Student: The target is an SCP2 domain-containing protein, with this sequence: MVVFFSDAYFVELASRLQRDPDWVKGAAKVTARLMMTVTDRSEAHLLDVQGGIVSARAARPDEPADFKFEGPYEQWARLGKERKDLNSLVLQGKIKFRGSLSKLMPLQSVLVRVEAVARSIPADY

The starting minibinder is: NSEEEDDISNELYKLYLKIAKFGDKSALDEMKELIEESEEEEFDDEMIKKAEKILKKKQEEKQ

Folding the sequences together gives this model.
């Protein structure tokens, strides 16, 4: 078990994505930087995808990225605890999107796969 | 300045999601109005064309 939204959590996410056959096939040509920020704690993590190869690190919330999703911890925790999907929380105004919409629109299946693999990680909330 | 662009990007994404998830025709009209009002080069006709294609595909699924 790892602490939800910790450095170890995102390192495990990157590792599991690299071992996920659907990711390996579906994201092979994807190059994008995805940032997720816990706004009430000023904590951010960057998933750096380079030709489908995923690395993860802590980041400053103001660092550049292609896609930024921002919200308080309790909203992020709902993805795992309540099995909510990210786009539903965005529609409800609970998590805010910033960045390149034109690049994000074709990557919806990739985003969904990141969420599915993240949901598989046993985590302490 | 860039905060306004970020707010517009968030609103456009929410409209896109309404189109993609529910086939919401009025969300496309709102998207066109928002893009036109923003006058930002980043939000252009290509984005609208992509959203129109997604709406058409979603409507075809209802047949």
């Amino acid at each position: 078990m790892v602490v939800f939204f910790s450095d170890a959590y995102f390192v495990e996410l990157a590792s599991r994505l690299q071992r996920d056959p659907d990711w390996v096939k579906g994201a092979a040509k994807v190059t994008a930087r995805l940032m997720m920020t816990v706004t009430d704690r000023s904590e951010a993590h960057l998933l750096d995808v380079q030709g489908g190869i995923v690395s993860a690190r802590a980041a400053r919330p103001d660092e550049p990225a292609d896609f930024k999703f921002e919200g308080p911890y309790e909203q992020w925790a709902r993805l795992g605890k309540e099995r909510k999907d990210l786009n539903s929380l965005v529609l409800q105004g609970k998590i805010k999107f910033r960045g390149s919409l034109s690049k994000l629109m074709p990557l919806q299946s990739v985003l969904v796969r990141v969420e599915a693999v993240a949901r598989s990680i046993p985590a302490d909330y | 300045n860039s905060e306004e662009e970020d707010d517009i990007s968030n609103e456009l994404y929410k409209l896109y999601l309404k189109i993609a998830k529910f086939g919401d025709k009025s969300a496309l009209d709102e998207m066109k109005e928002l893009i036109e009002e923003s006058e930002e080069e980043e939000f252009d006709d290509e984005m609208i064309k992509k959203a129109e294609k997604i709406l058409k595909k979603k409507q075809e699924e209802k047949q």

Tutor: All structures and outcomes here come from computation, not from experiment.

Student: The first step is N10A/L12F/K18R/F22W. Binder N10 touches target K96 and hydrogen-bonds to the F97 backbone, L12 touches target L101, K18 touches target L91, and F22 has no steady partner. True or false: this variant would outperform the starting design.

Tutor: False, it is predicted to underperform badly. F12 keeps L101 and W22 reaches L91, but A10 and R18 only graze the target. Losing N10's hydrogen bond and packing may contribute.

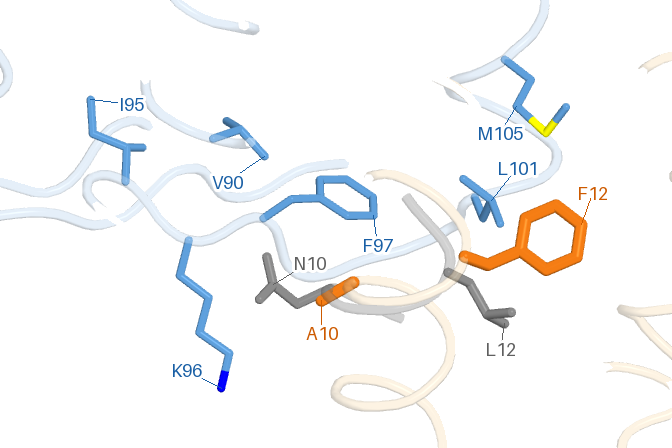
N10A and L12F near target K96, F97 and L101, with old side chains gray, new ones orange and target residues blue. Here and below, any dashes link polar atoms that lie close in one sampled model; the discussion ignores those that don't recur across predictions.

Student: On the binder's first helix, Y13 hydrogen-bonds to target N87 and Q108 and lies against V90, F97, L101 and L104. L17 touches N87 and L91. What consequence does Y13Q/L17F have?

Tutor: Predicted binding becomes much weaker, with no reliable docking. Glutamine probably cannot fill the ring's hydrophobic site, and phenylalanine may crowd its neighbours.

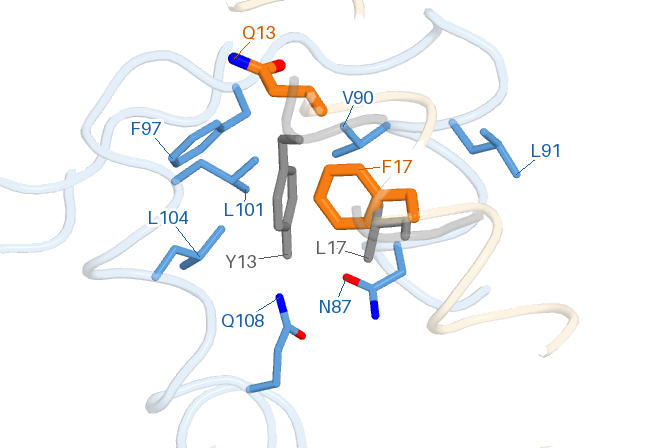
Y13Q and L17F with target N87, L91 and F97.

Student: Y16 rests on target M105, while M31, on the second helix, makes no steady contact. Does Y16F/M31F lose or gain affinity?

Tutor: It gains predicted affinity and becomes the parent, the design that edits now build on. F16 touches M105 and Q108, and F31 reaches L101 and M105. Nonpolar rings plausibly suit this greasy patch. Binder K21 also gains a salt bridge to target D85.

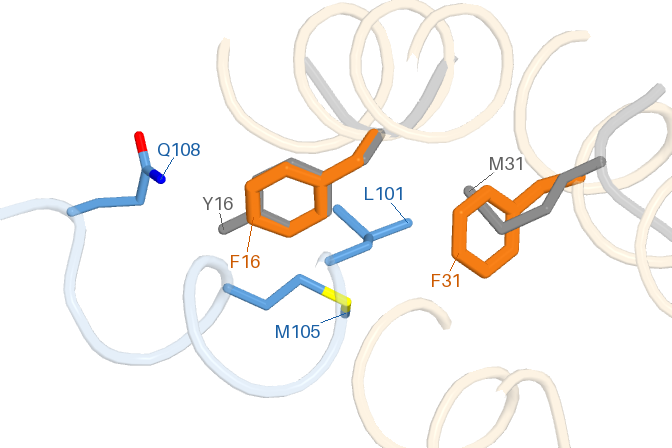
Y16F and M31F with target L101, M105 and Q108.

Student: I only have budget for improvements. Does D7E/N10F/E33R/L55F qualify? D7 forms a salt bridge with target K96, N10 contacts K96 and F97, and the others lack steady partners.

Tutor: It doesn't; predicted binding is flat, so the parent stays. F10 lies against K96 and F97, perhaps offsetting the loss of the salt bridge and of hydrogen bonds from N10 and Y13.

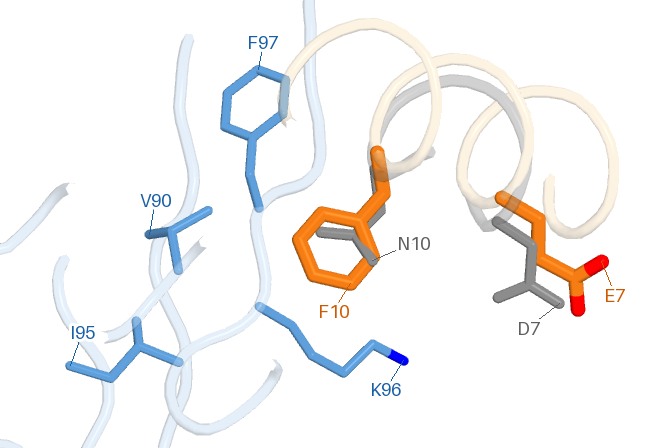
N10F and D7E near target K96 and F97.

Student: F31 covers target L101 and M105, and binder loop residue E42 hydrogen-bonds to S100 and the L101 backbone. What happens with F31W/E42Q?

Tutor: Binding likely goes down. W31 keeps only L101, and Q42 has no steady contact. The larger ring may fit less well, or the neutral amide may accept hydrogen bonds less readily.

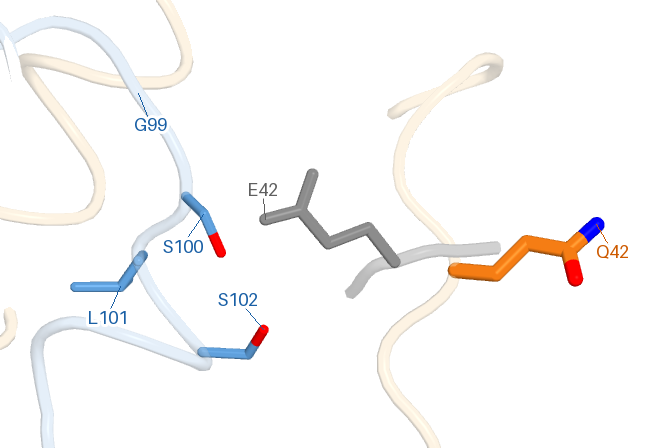
E42Q beside target S100 and L101.

Student: Y13 fills its site around target F97, L17 touches N87, V90 and L91, F31 covers L101 and M105, and E42 bonds to S100. True or false: Y13V/L17I/F31Y/E42Q would outperform the parent.

Tutor: False, it is expected to do far worse, and its placement is uncertain. Valine is probably too short to replace tyrosine, though any of these substitutions could contribute.

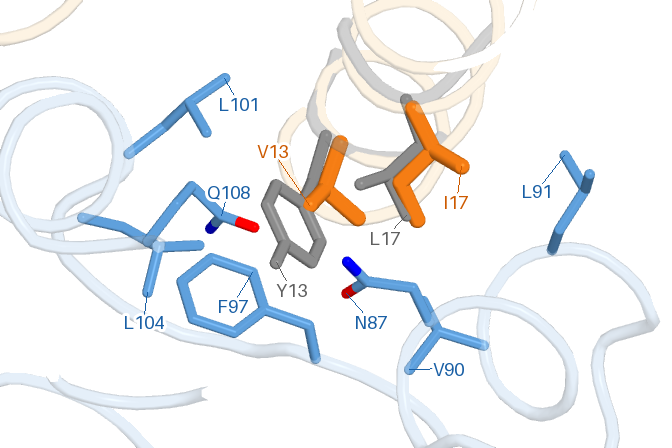
Y13V and L17I with target V90, L91 and F97.

Student: D6 pairs with target R98, and F16 touches M105 and Q108. What consequence does D6E/F16L have?

Tutor: Modelled binding becomes much weaker. E6 keeps the salt bridge, but L16 loses Q108, and binder K21 and M47 lose their contacts with D85, L101 and S102. The ring at 16 may help seat the binder, though it is not tested alone.

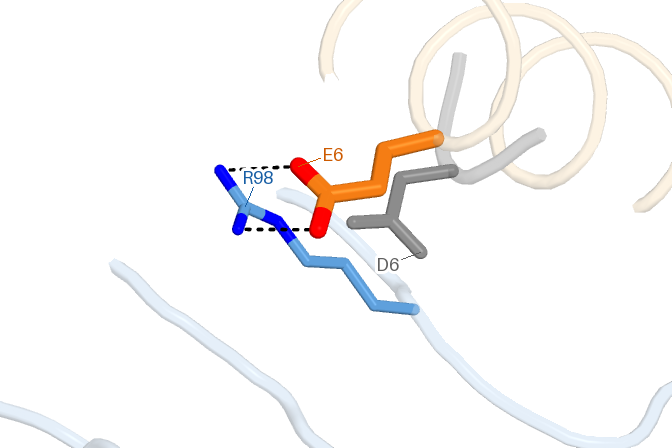
D6E with target R98.

Student: Does Y13W/F16W/L17F/F31L lose or gain affinity? These residues cover the target from V90 and L91 across F97 to M105.

Tutor: It loses a great deal of predicted affinity, and no dependable complex emerges. Enlarging neighbouring side chains together may overfill the interface, even though they are all hydrophobic.

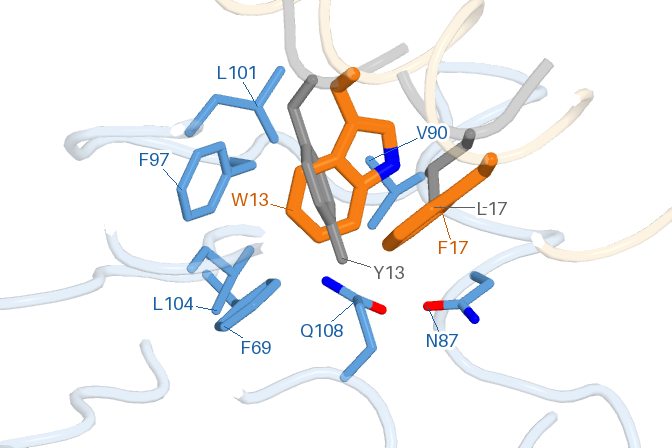
Y13W and L17F with target F69, V90 and F97.

Student: Does D6S/L17I/K21E/E42K merit my budget? D6 and K21 pair with target R98 and D85, L17 touches L91, and E42 bonds to S100.

Tutor: It doesn't; computed binding drops sharply, leaving the pose in doubt. S6 cannot form a salt bridge, and E21 would face another acid, so poorer charge matching is a plausible cause.

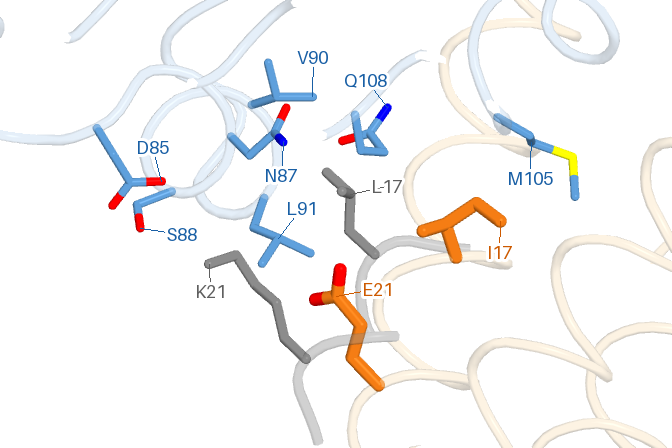
L17I and K21E near target D85 and L91, with the variant laid onto the earlier design's pose.

Student: S9 grazes target F97 and G99, N10 bonds to the F97 backbone, L17 touches V90 and L91, and F31 covers M105. What happens with S9N/N10L/L17Q/F31N?

Tutor: Binding likely falls steeply, with no convincing arrangement. Polar amides at 17 and 31 probably make poor partners for nonpolar patches.

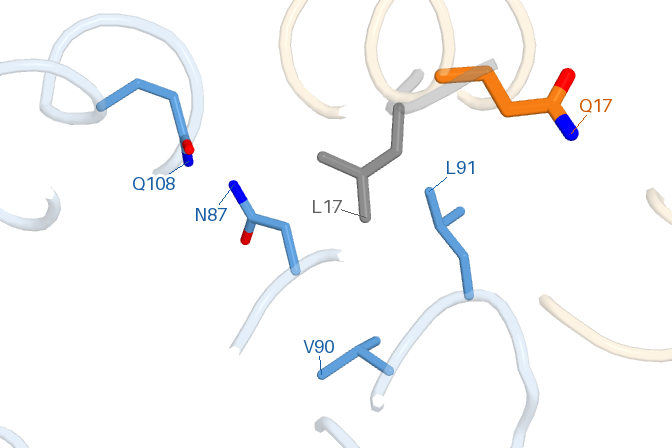
L17Q with target N87, V90 and L91.

Student: N10 contacts target K96 and F97, and E42 bonds to S100 and L101. True or false: N10Q/E42D would outperform the parent.

Tutor: False, it is predicted to underperform. Q10 preserves the contacts, but the shorter D42 only brushes S102. Those lost hydrogen bonds may matter in this parent. Y13 also slips off target F69, and K14 off V90.

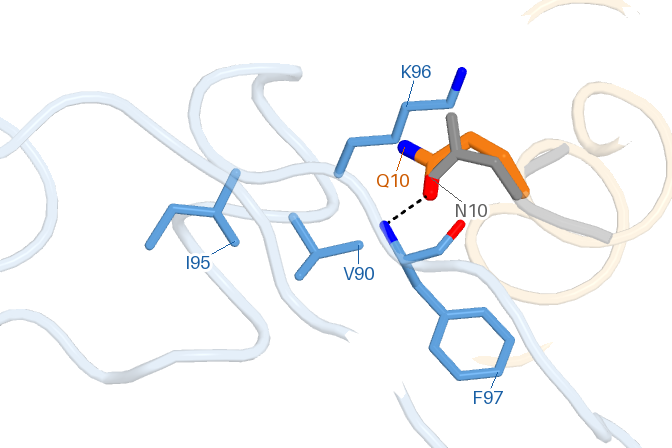
N10Q with target K96 and F97.

Student: L17, K18 and K21 all touch target L91, F22 grazes it, and K21 also pairs with D85. What consequence does L17F/K18E/K21R/F22W have?

Tutor: Predicted binding becomes far weaker, and the docking is unreliable. Extra bulk around L91 might be responsible, but nothing separates the substitutions.

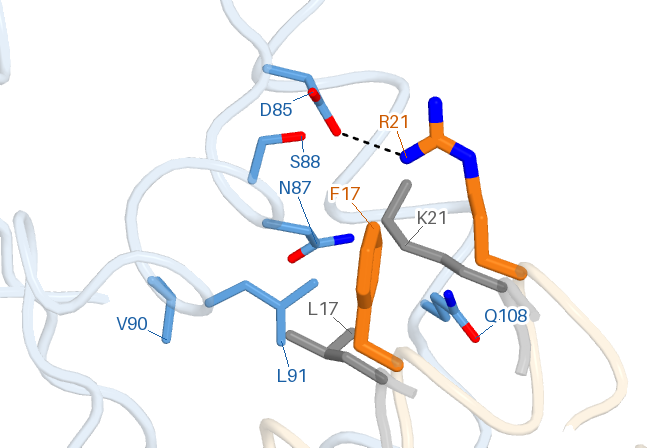
L17F and K21R near target D85 and L91.

Student: D6 pairs with target R98, and L17 sits against N87, V90 and L91. Does D6Y/L17D lose or gain affinity?

Tutor: It loses heavily in the prediction, without a trustworthy pose. Tyrosine gives up the charge pairing, and burying aspartate against nonpolar side chains is probably costly.

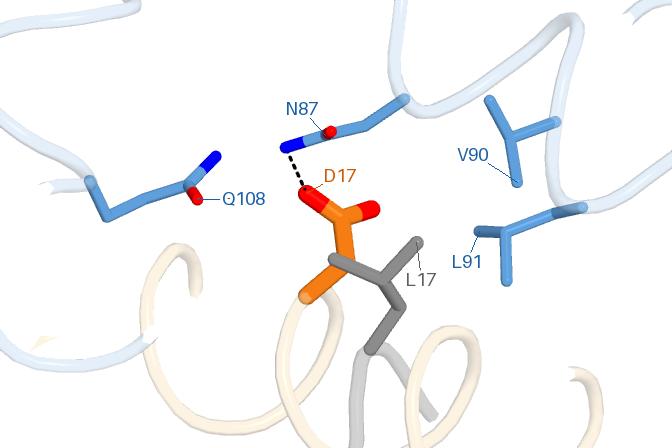
L17D with target V90 and L91.

Student: Is L12I/K14E/F16Y/L17K worth funding as an improvement? L12 touches target L101, F16 touches M105 and Q108, and K14 and L17 share V90 and L91.

Tutor: It isn't; expected binding goes far down, and the complex is poorly defined. Y16 is compatible with docking in the starting design, so the charge at 17 is a likelier suspect, though hardly the only one.

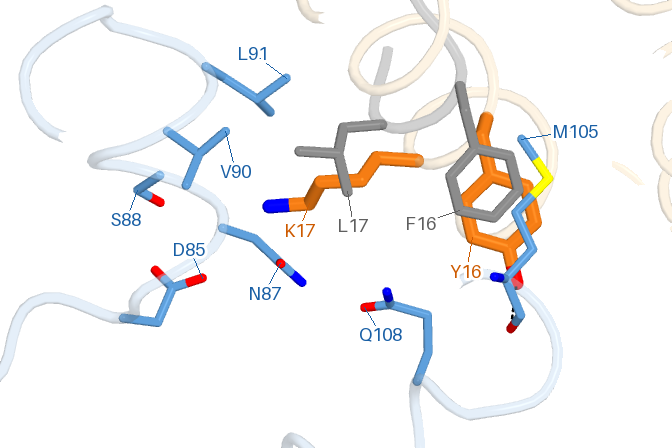
L17K and F16Y near target L91, M105 and Q108.

Student: L17 rests on target V90 and L91, and A51, on the third helix, grazes M105. What happens with L17R/A51Y?

Tutor: Binding likely plummets, with no credible placement. Arginine brings charge to a nonpolar spot, and tyrosine may not fit in alanine's space.

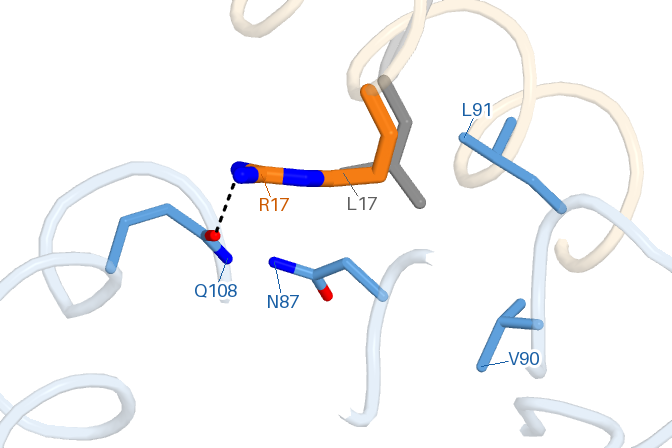
L17R with target N87, V90 and L91.

Student: S9 grazes target F97, N10 bonds to its backbone, A20 has no steady partner, and K50 brushes M105. True or false: S9T/N10F/A20I/K50I would outperform the parent.

Tutor: True, it is predicted to outperform it, and becomes the new parent. T9 meets F97, F10 covers V90, K96 and F97, I20 reaches Q108, and I50 touches M105 and P106. Broader packing seems to outweigh losing D7's salt bridge and the hydrogen bonds of N10 and Y13. N10F also appears in an earlier tie, so it cannot take the credit alone.

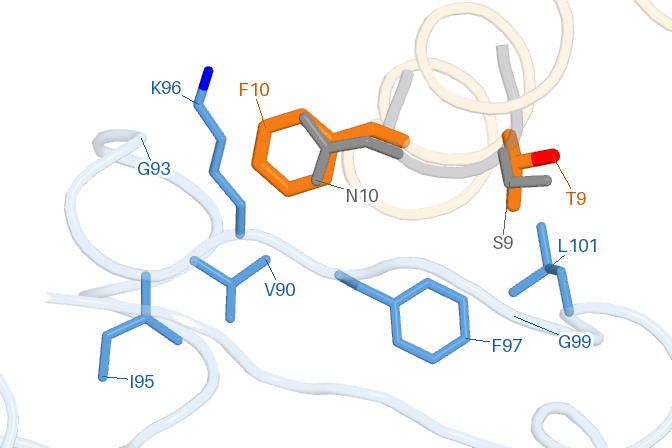
N10F and S9T with target V90, K96 and F97.

Student: K14 touches target L91, and Q59 has no steady contact. What consequence does K14Q/Q59V have?

Tutor: Essentially none; predicted binding is unchanged, and the parent stays. Q14 adds hydrogen bonds to the V90 and L91 backbone, but these may merely replace bonds to water.

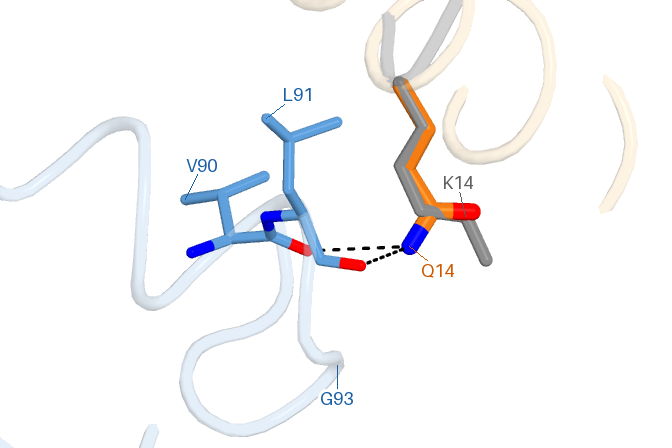
K14Q with target V90 and L91.

Student: K18 touches target L91, and E42 now only skims S102. Does K18R/E42D lose or gain affinity?

Tutor: Neither, by the prediction, so it is not kept. R18 and D42 make only glancing contact. E42 has already lost its hydrogen bonds in this parent, which may be why shortening it is tolerated.

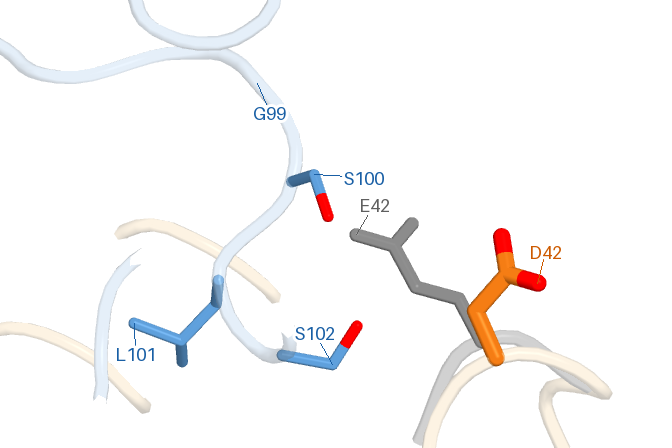
E42D near target S100 and S102.

Student: Does E41D/F43H/I54S/E60K qualify for my budget? None of these loop and third-helix residues steadily touches the target.

Tutor: It qualifies; predicted binding goes up, and it is kept. H43 meets S102, plausibly a suitable polar partner, while the other new residues stay clear and K21 leaves L91. These contacts do not fully explain the gain.

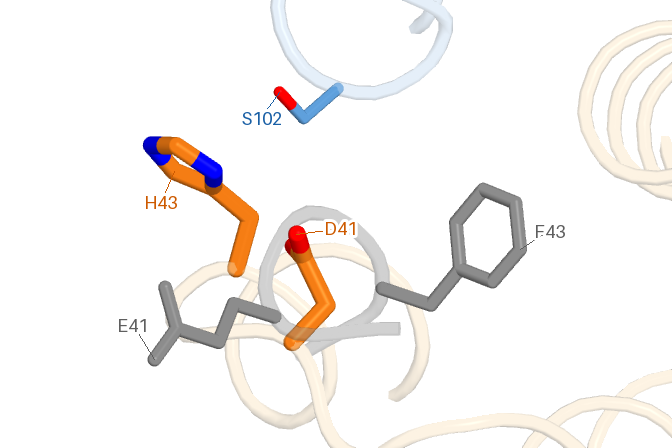
F43H and E41D near target S102, with the old binder laid onto the new pose.

Student: Which design is best overall?

Tutor: That last one, carrying Y16F/M31F, S9T/N10F/A20I/K50I and E41D/F43H/I54S/E60K. It has a confidently modelled interface and is predicted to bind far better than the start.

Its sequence is: NSEEEDDITFELYKLFLKIIKFGDKSALDEFKELIEESEEDEHDDEMIKIAEKSLKKKQKEKQ

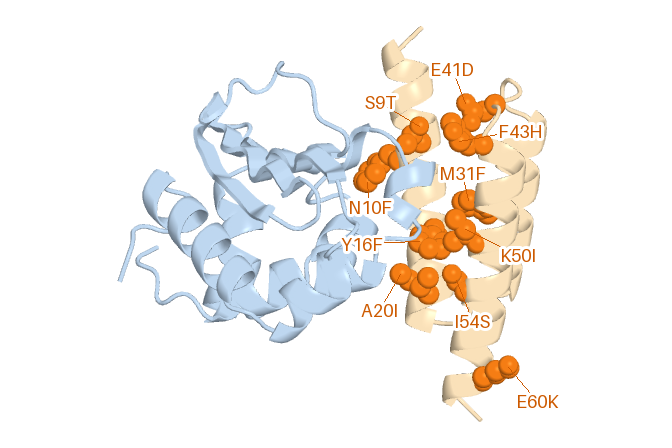
The final complex, with the target pale blue, the binder pale orange and side chains that differ from the start as orange spheres.

Student: What does this target want from a binder?

Tutor: The predictions favor a broad nonpolar face centred on the first helix. Y13 sits among target F69, V90, F97, L101 and L104, and L17 lies against N87, V90 and L91. Every variant replacing either loses its reliable pose, though always alongside other substitutions.

Around them, the favored design has T9 and aromatic F10 on target F97, L12 on L101, I20 on Q108, and hydrophobic F16, F31, M47 and I50 around M105. At the edges, acidic D6 faces target R98, basic K21 faces D85, and H43 meets S102.

The predictions argue against polar or charged residues at 17 and 31, resizing 13 or 17, and abandoning those charge pairs. Added hydrogen bonds do not necessarily help, whereas the improved designs each extend packing while keeping Y13 and L17.